# Shaping a nanobody against a bacterial toxin

The starting design is a nanobody (VHH) that sits across helices and strands of its target, a toxin from Gammaproteobacteria.

Target: MSLFLISRAARGDLKNIAAYTQKTWGTEQRRSYIKELDRTFLFLAENPMSGTPCDYIISGLKKHRHESHTIFYENKDNSIFIVRVLHKSMDTESQLEKP

Starting design: DVQLVESGGGLVQAGGSLRLSCAASGFTFDDYYMFWGRQAPGKGREWVSGIMFLTDFTAYASSVKGRFTISRDNAKNTLYLQMNNLKPEDTALYYCARAYDGDRTPELYWGQGTQVTVSS

Co-folded model of the target and the binder:
Amino acid sequence: MSLFLISRAARGDLKNIAAYTQKTWGTEQRRSYIKELDRTFLFLAENPMSGTPCDYIISGLKKHRHESHTIFYENKDNSIFIVRVLHKSMDTESQLEKP
Amino acid sequence: DVQLVESGGGLVQAGGSLRLSCAASGFTFDDYYMFWGRQAPGKGREWVSGIMFLTDFTAYASSVKGRFTISRDNAKNTLYLQMNNLKPEDTALYYCARAYDGDRTPELYWGQGTQVTVSS
């Protein structure tokens, strides 16, 4: 496994998570939590079949829970594509239909 | 509009070092996951290293881990790759890349590349 890519929507999700975490728990906790998400992206890139299928939402979509967030991704030829990173309390189907 | 311009390549002896630079323009550099890739003659493009935009998290292909170091300077809109202990199999055209802003397209914007040639 060599590569993961992050969608525009997922990039926004990460920025929102960073802002919330910093406001709630401070800069060090923001840094630590985002780093853990980054490590999880690498893990999924190396183990792309480890996620739970979500074909009922989007064909080929998989999900993986990390702490309070669920990472939604798709497998590609030699990479994964991070589609969204949503808080566990969010309405998954509504959020995944947004551009 | 988006431009990625690589430099710093050249001919080097095995065991040597090079530092590649990638000057970025036409986008908000700080907001993007950035990558180095490479393409050896007769082979497809290979991901080499990536660096996140919200933290200092870095990741490396197993073939270069421990020898290469990716970094970025957001004030200068520049991405770097420090390559140490170079081997002949590191010979390739090295590309700087930015993730494409599409919702469902896993493509990258690539620079023109800078040639690294490692002689034995």
């Amino acid at each position: 496994m060599s590569l993961f890519l992050i969608s525009r929507a997922a990039r926004g999700d990460l920025k929102n998570i960073a802002a919330y975490t910093q406001k709630t728990w401070g800069t060090e906790q923001r840094r630590s939590y985002i780093k853990e998400l980054d490590r999880t992206f690498l893990f999924l890139a190396e183990n792309p079949m480890s996620g739970t299928p979500c074909d009922y939402i989007i064909s080929g979509l998989k999900k993986h829970r990390h702490e309070s967030h669920t990472i939604f991704y798709e497998n590609k030829d030699n990479s994964i594509f991070i589609v969204r990173v949503l808080h566990k309390s969010m309405d998954t189907e509504s959020q995944l239909e947004k551009p | 509009d988006v431009q990625l311009v690589e430099s710093g390549g050249g001919l080097v002896q095995a065991g040597g070092s090079l530092r590649l630079s990638c000057a970025a323009s036409g986008f908000t550099f700080d907001d993007y996951y950035m990558f180095w890739g490479r393409q050896a003659p007769g082979k497809g493009r290979e991901w080499v290293s990536g660096i996140m935009f919200l933290t200092d998290f870095t990741a490396y292909a197993s073939s270069v881990k421990g020898r290469f170091t990716i970094s970025r300077d957001n004030a200068k809109n520049t991405l770097y790759l420090q390559m140490n202990n170079l081997k002949p199999e590191d010979t390739a055209l090295y590309y700087c890349a930015r993730a494409y802003d599409g919702d469902r397209t896993p493509e990258l914007y690539w620079g023109q590349g800078t040639q690294v040639t490692v002689s034995s």

The binder's CDR2 loop lies against target helix residues including Leu14, Ile34 and Asp38. Binder Asp31, Asp56 and Asp101 form salt bridges with target Lys15, Lys35 and Arg11, respectively, while binder Tyr33, Pro106 and Leu108 rest on the strands.

All structures and binding effects here are computed, not measured. Numbering runs sequentially along each chain rather than by an antibody scheme. Each mutant edits the working design, meaning the best binder so far.

## 1. Positions 56 and 57

Would you expect aspartate 56 to glutamine, with phenylalanine 57 to aspartate, to help the binder engage?

Prediction: No, it should hinder engagement.

The mutant cannot be placed reliably. The edits remove the charge pairing with target Lys35 and the ring lying on target Asp38 and Arg39; either loss could matter.

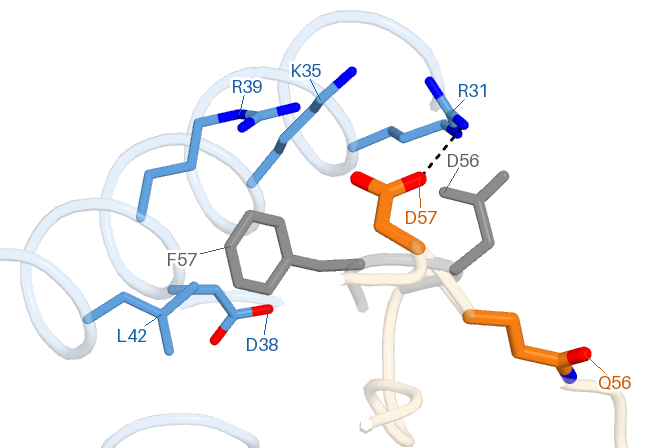
Aspartate 56 to glutamine and phenylalanine 57 to aspartate near target Lys35, Asp38 and Arg39, with old side chains gray, new ones orange and target residues blue. Dashes in these pictures mark polar contacts in a single prediction; the discussion ignores those that don't recur across predictions.

## 2. Position 101

Tighter or looser binding after aspartate 101 to glutamine?

Prediction: Looser.

Glutamine touches target Arg8 but gives up the salt bridge to target Arg11. A neutral amide probably suits this basic patch less than a carboxylate does.

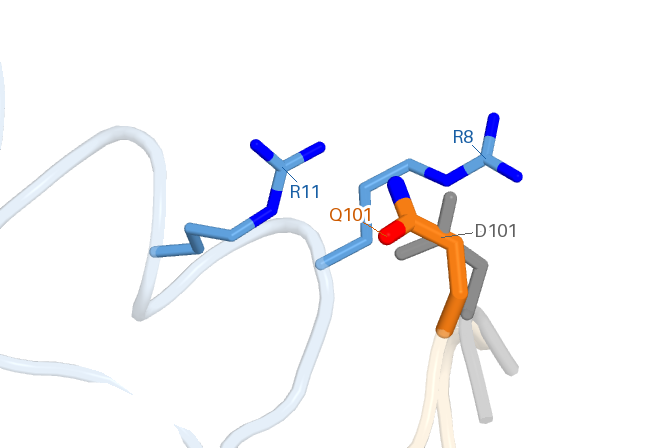
Aspartate 101 to glutamine, with target Arg8 and Arg11.

## 3. Position 35

Is binding diminished by phenylalanine 35 to tyrosine?

Prediction: No, it is essentially undiminished.

Phenylalanine only grazes target Phe4; tyrosine hydrogen-bonds to that residue's backbone and meets target Leu3 and Leu5. However, binder Thr55 loses its hydrogen bond to target Asp38, perhaps offsetting the gains. Phenylalanine stays.

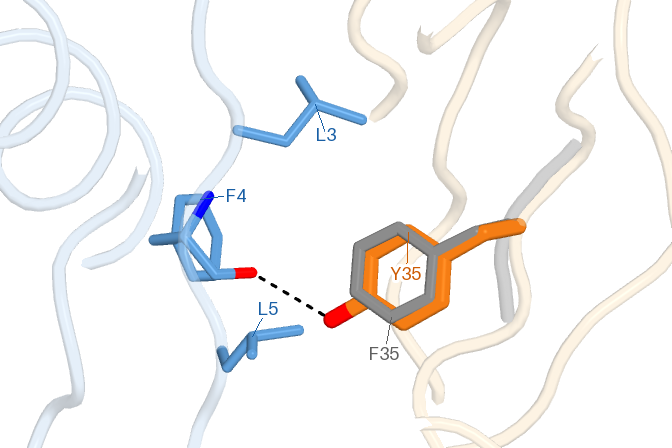
Phenylalanine 35 to tyrosine, with target Leu3, Phe4 and Leu5.

## 4. Position 102

Does the glycine 102 to serine mutant bind more strongly?

Prediction: Yes, it appears to.

Glycine skims target Ser7 and Arg8, whereas serine forms a backbone-to-backbone hydrogen bond with Arg8. Binder Asp103 also gains a bond to the backbone of target Ala9. Serine, being less flexible, may steady CDR3, and it joins the working design.

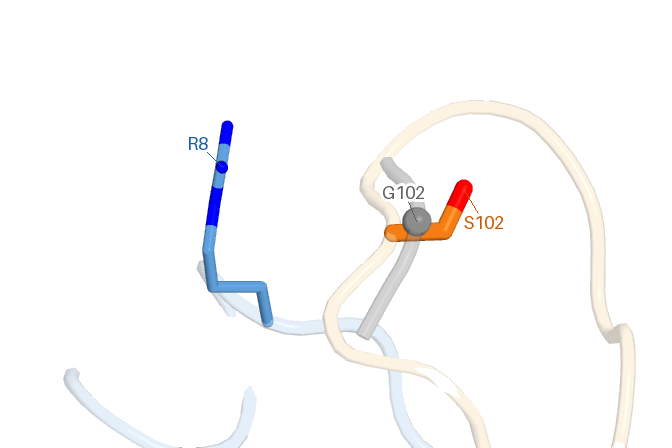
Glycine 102 to serine, with target Arg8.

## 5. Positions 31 and 53

Do aspartate 31 to glutamine and phenylalanine 53 to glutamine make a weaker binder?

Prediction: Yes, a far weaker one.

No dependable bound arrangement emerges. The pair removes both a charge partner for target Lys15 and a ring covering target Arg11 and Lys15, so neither edit can be singled out.

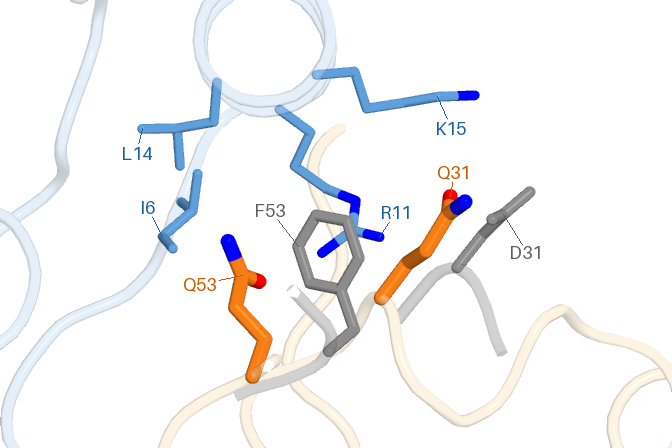
Aspartate 31 and phenylalanine 53 each to glutamine, with target Arg11, Leu14 and Lys15.

## 6. Positions 54 and 56

Should leucine 54 to tyrosine, with aspartate 56 to tryptophan, help engagement?

Prediction: No, it should hinder it greatly.

Tyrosine keeps several of leucine's contacts but loses target Leu14 and a backbone hydrogen bond to target Arg30. Tryptophan forfeits the salt bridge to target Lys35 and finds no lasting partner. Added bulk and lost charge may both contribute.

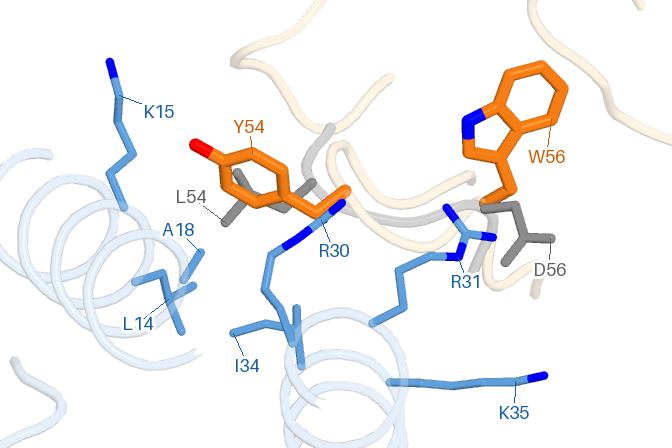
Leucine 54 to tyrosine and aspartate 56 to tryptophan, with target Leu14, Arg30 and Lys35.

## 7. Positions 33 and 35

Tighter or looser after tyrosine 33 to arginine and phenylalanine 35 to tryptophan?

Prediction: Much looser.

The original rings meet target Phe4 and Leu5; the mutant's placement is uncertain. A charge, a larger ring or both may fit this nonpolar stretch poorly.

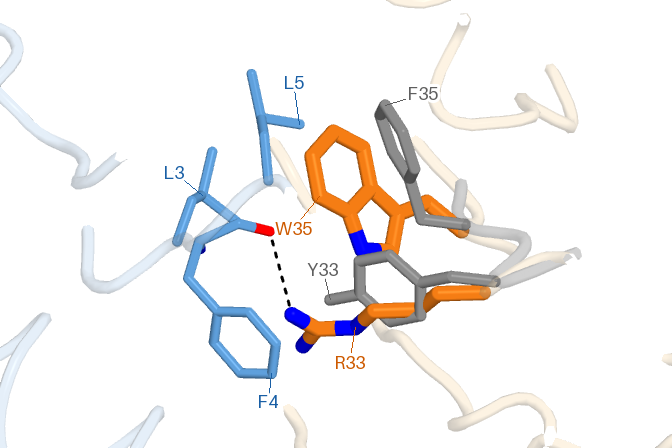
Tyrosine 33 to arginine and phenylalanine 35 to tryptophan, with target Leu3, Phe4 and Leu5.

## 8. Position 55

Does threonine 55 to serine diminish binding?

Prediction: No, it is about the same.

Both residues touch target Ile34 and Lys35 and hydrogen-bond to target Asp38, suggesting that threonine's methyl group adds little. The working design keeps threonine.

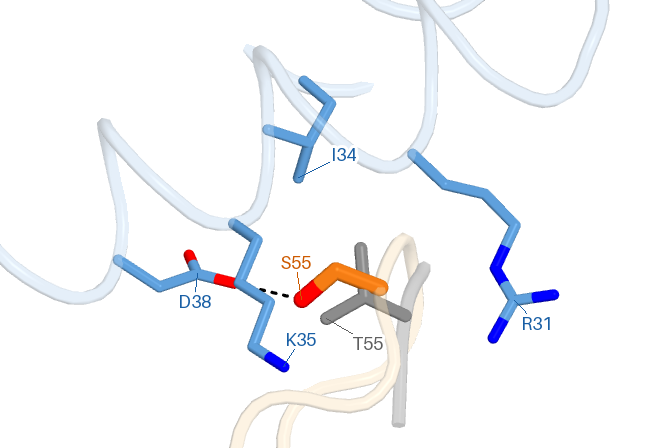
Threonine 55 to serine, with target Ile34, Lys35 and Asp38.

## 9. Position 32

Does the tyrosine 32 to glutamate mutant bind more strongly?

Prediction: No, it appears to bind far more weakly.

A salt bridge replaces tyrosine's packing and hydrogen bond with target Arg11. Elsewhere, binder Leu54 loses target Ala18 and Arg30, and binder Asp56 loses its bridge to target Lys35. The ring may help seat the binder in a way that charge alone cannot.

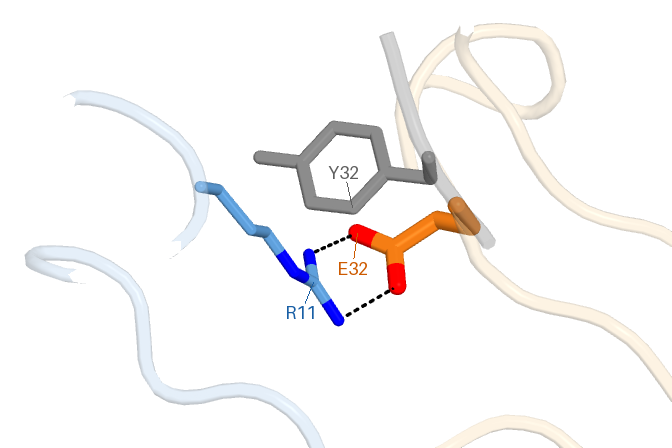
Tyrosine 32 to glutamate, with target Arg11.

## 10. Positions 54 and 104

Do leucine 54 to tyrosine and arginine 104 to isoleucine weaken the binder?

Prediction: Yes, it is weaker.

Tyrosine touches target Ala18 and Arg30 but leaves target Leu14, Lys15 and Ile34. Binder position 104 remains peripheral, so lost packing is a plausible cause, though the edits are not separated.

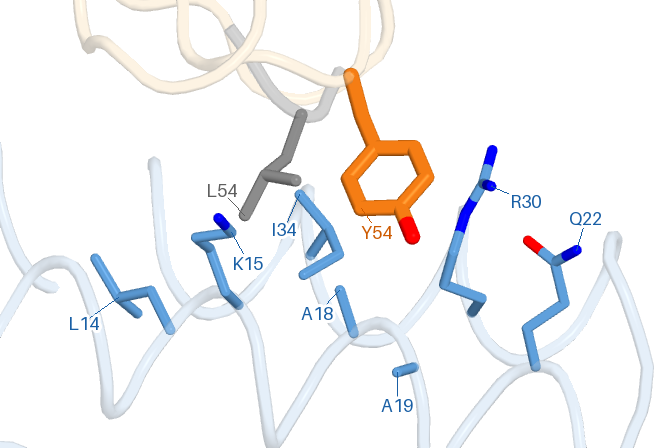
Leucine 54 to tyrosine, with target Leu14, Ala18, Arg30 and Ile34.

## 11. Position 103

Would you expect aspartate 103 to glutamate to help?

Prediction: No, it should hinder binding.

Aspartate forms a salt bridge with target Arg8 and a hydrogen bond with the backbone of target Ala9; glutamate merely leans on that arginine. The charge is unchanged, so the extra methylene probably misplaces it.

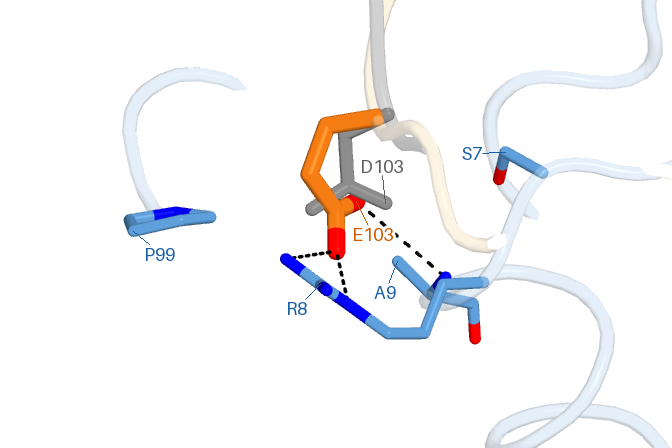
Aspartate 103 to glutamate, with target Arg8 and Ala9.

## 12. Positions 59 and 104

Tighter or looser after alanine 59 to isoleucine and arginine 104 to threonine?

Prediction: Tighter.

Isoleucine, like alanine, meets target Leu42, while threonine, like arginine, only brushes target Lys76 and Phe81. More nonpolar surface could help, as could less positive charge near a lysine. Both edits are carried forward, their shares unknown.

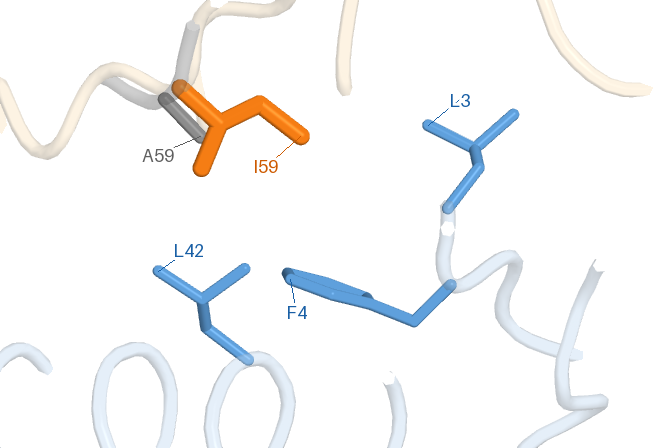
Alanine 59 to isoleucine, with target Leu3, Phe4 and Leu42.

## 13. Position 55

In this updated working design, is binding diminished by threonine 55 to serine?

Prediction: No, it remains comparable.

Serine again preserves the hydrogen bond to target Asp38 and the neighbouring packing, so either small hydroxyl side chain seems adequate. Threonine stays.

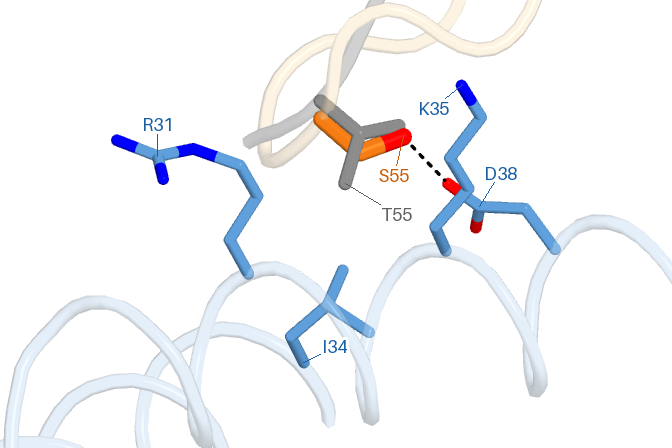
Threonine 55 to serine, with target Arg31, Ile34, Lys35 and Asp38.

## 14. Positions 102 and 107

Does serine 102 to alanine, with glutamate 107 to phenylalanine, strengthen binding?

Prediction: No, binding appears far weaker.

Alanine loses the backbone bond to target Arg8, and phenylalanine finds no stable contact where glutamate grazed target Leu5. Hydrogen bonds from binder Tyr32 to target Arg11 and binder Asp103 to target Ala9 also vanish. Either edit might reshape CDR3.

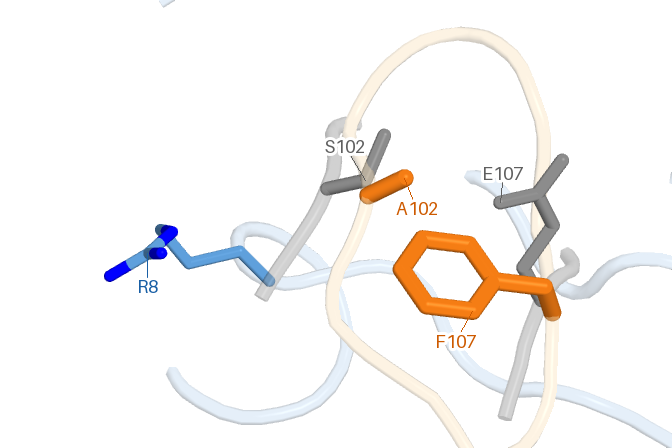
Serine 102 to alanine and glutamate 107 to phenylalanine, with target Arg8.

## 15. Position 108

Does leucine 108 to valine make a weaker binder?

Prediction: Not weaker; stronger, in fact.

Both side chains rest on target Leu5, and binder Ile59 now reaches target Phe4. The shorter valine may let the strand settle better, though the contacts offer little explanation. Valine enters the working design.

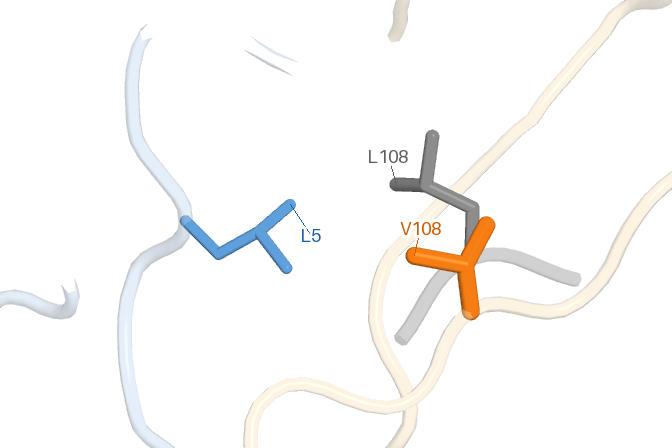
Leucine 108 to valine, with target Leu5.

## 16. Positions 52 and 102

Should methionine 52 to tyrosine, with serine 102 to alanine, help engagement?

Prediction: No, it should hinder it severely.

The modelling settles on no trustworthy complex. Flexible methionine nestles among target Phe4, Ile6, Asp38 and Phe41, where a rigid ring may not fit. Alanine may also cost the backbone bond to target Arg8.

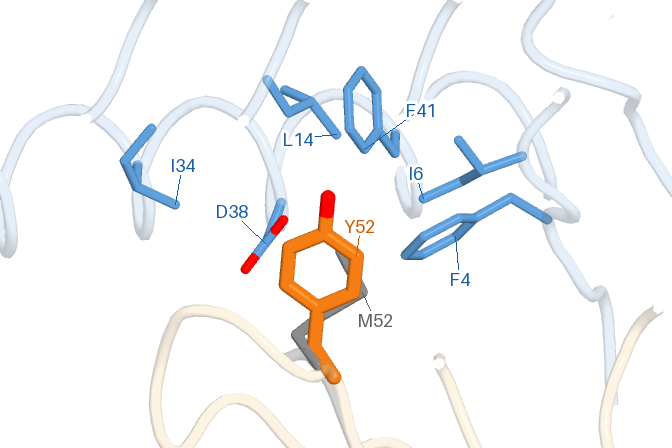
Methionine 52 to tyrosine, with target Phe4, Ile6, Asp38 and Phe41.

## The resulting design

The best design is mutant 15, combining glycine 102 to serine, alanine 59 to isoleucine, arginine 104 to threonine and leucine 108 to valine. It is predicted to bind far better than the start, with a confidently modelled interface.

Final design: DVQLVESGGGLVQAGGSLRLSCAASGFTFDDYYMFWGRQAPGKGREWVSGIMFLTDFTIYASSVKGRFTISRDNAKNTLYLQMNNLKPEDTALYYCARAYDSDTTPEVYWGQGTQVTVSS

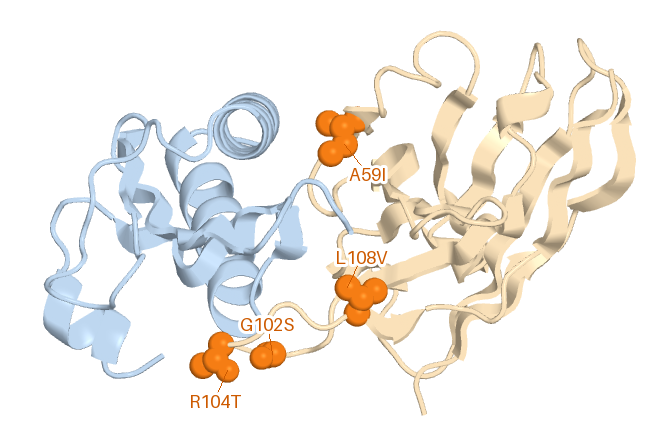
The whole final complex, with the target pale blue, the binder pale orange and side chains that differ from the start as orange spheres.

## What this target wants

Around target Arg8, Ala9 and Arg11, the predictions favor the binder's aromatic Tyr32, short acidic Asp101 and Asp103, and small polar Ser102, each supported by a single edit. They also favor valine over leucine at binder position 108, and accept threonine or serine at 55 and phenylalanine or tyrosine at 35.

Paired edits give less specific support to the binder's other anchors: acids at 31 and 56 facing target lysines, rings at 33, 53 and 57, and nonaromatic, hydrophobic Met52, Leu54 and Ile59, the last accompanied by Thr104.

The predictions disfavor neutralizing the binder's salt-bridging aspartates, lengthening Asp103 or trading Tyr32 for an acid, as well as combinations that put bulky rings at 52, 54 or 56. On this basic surface, negative charge appears useful only where its reach and the surrounding packing also fit.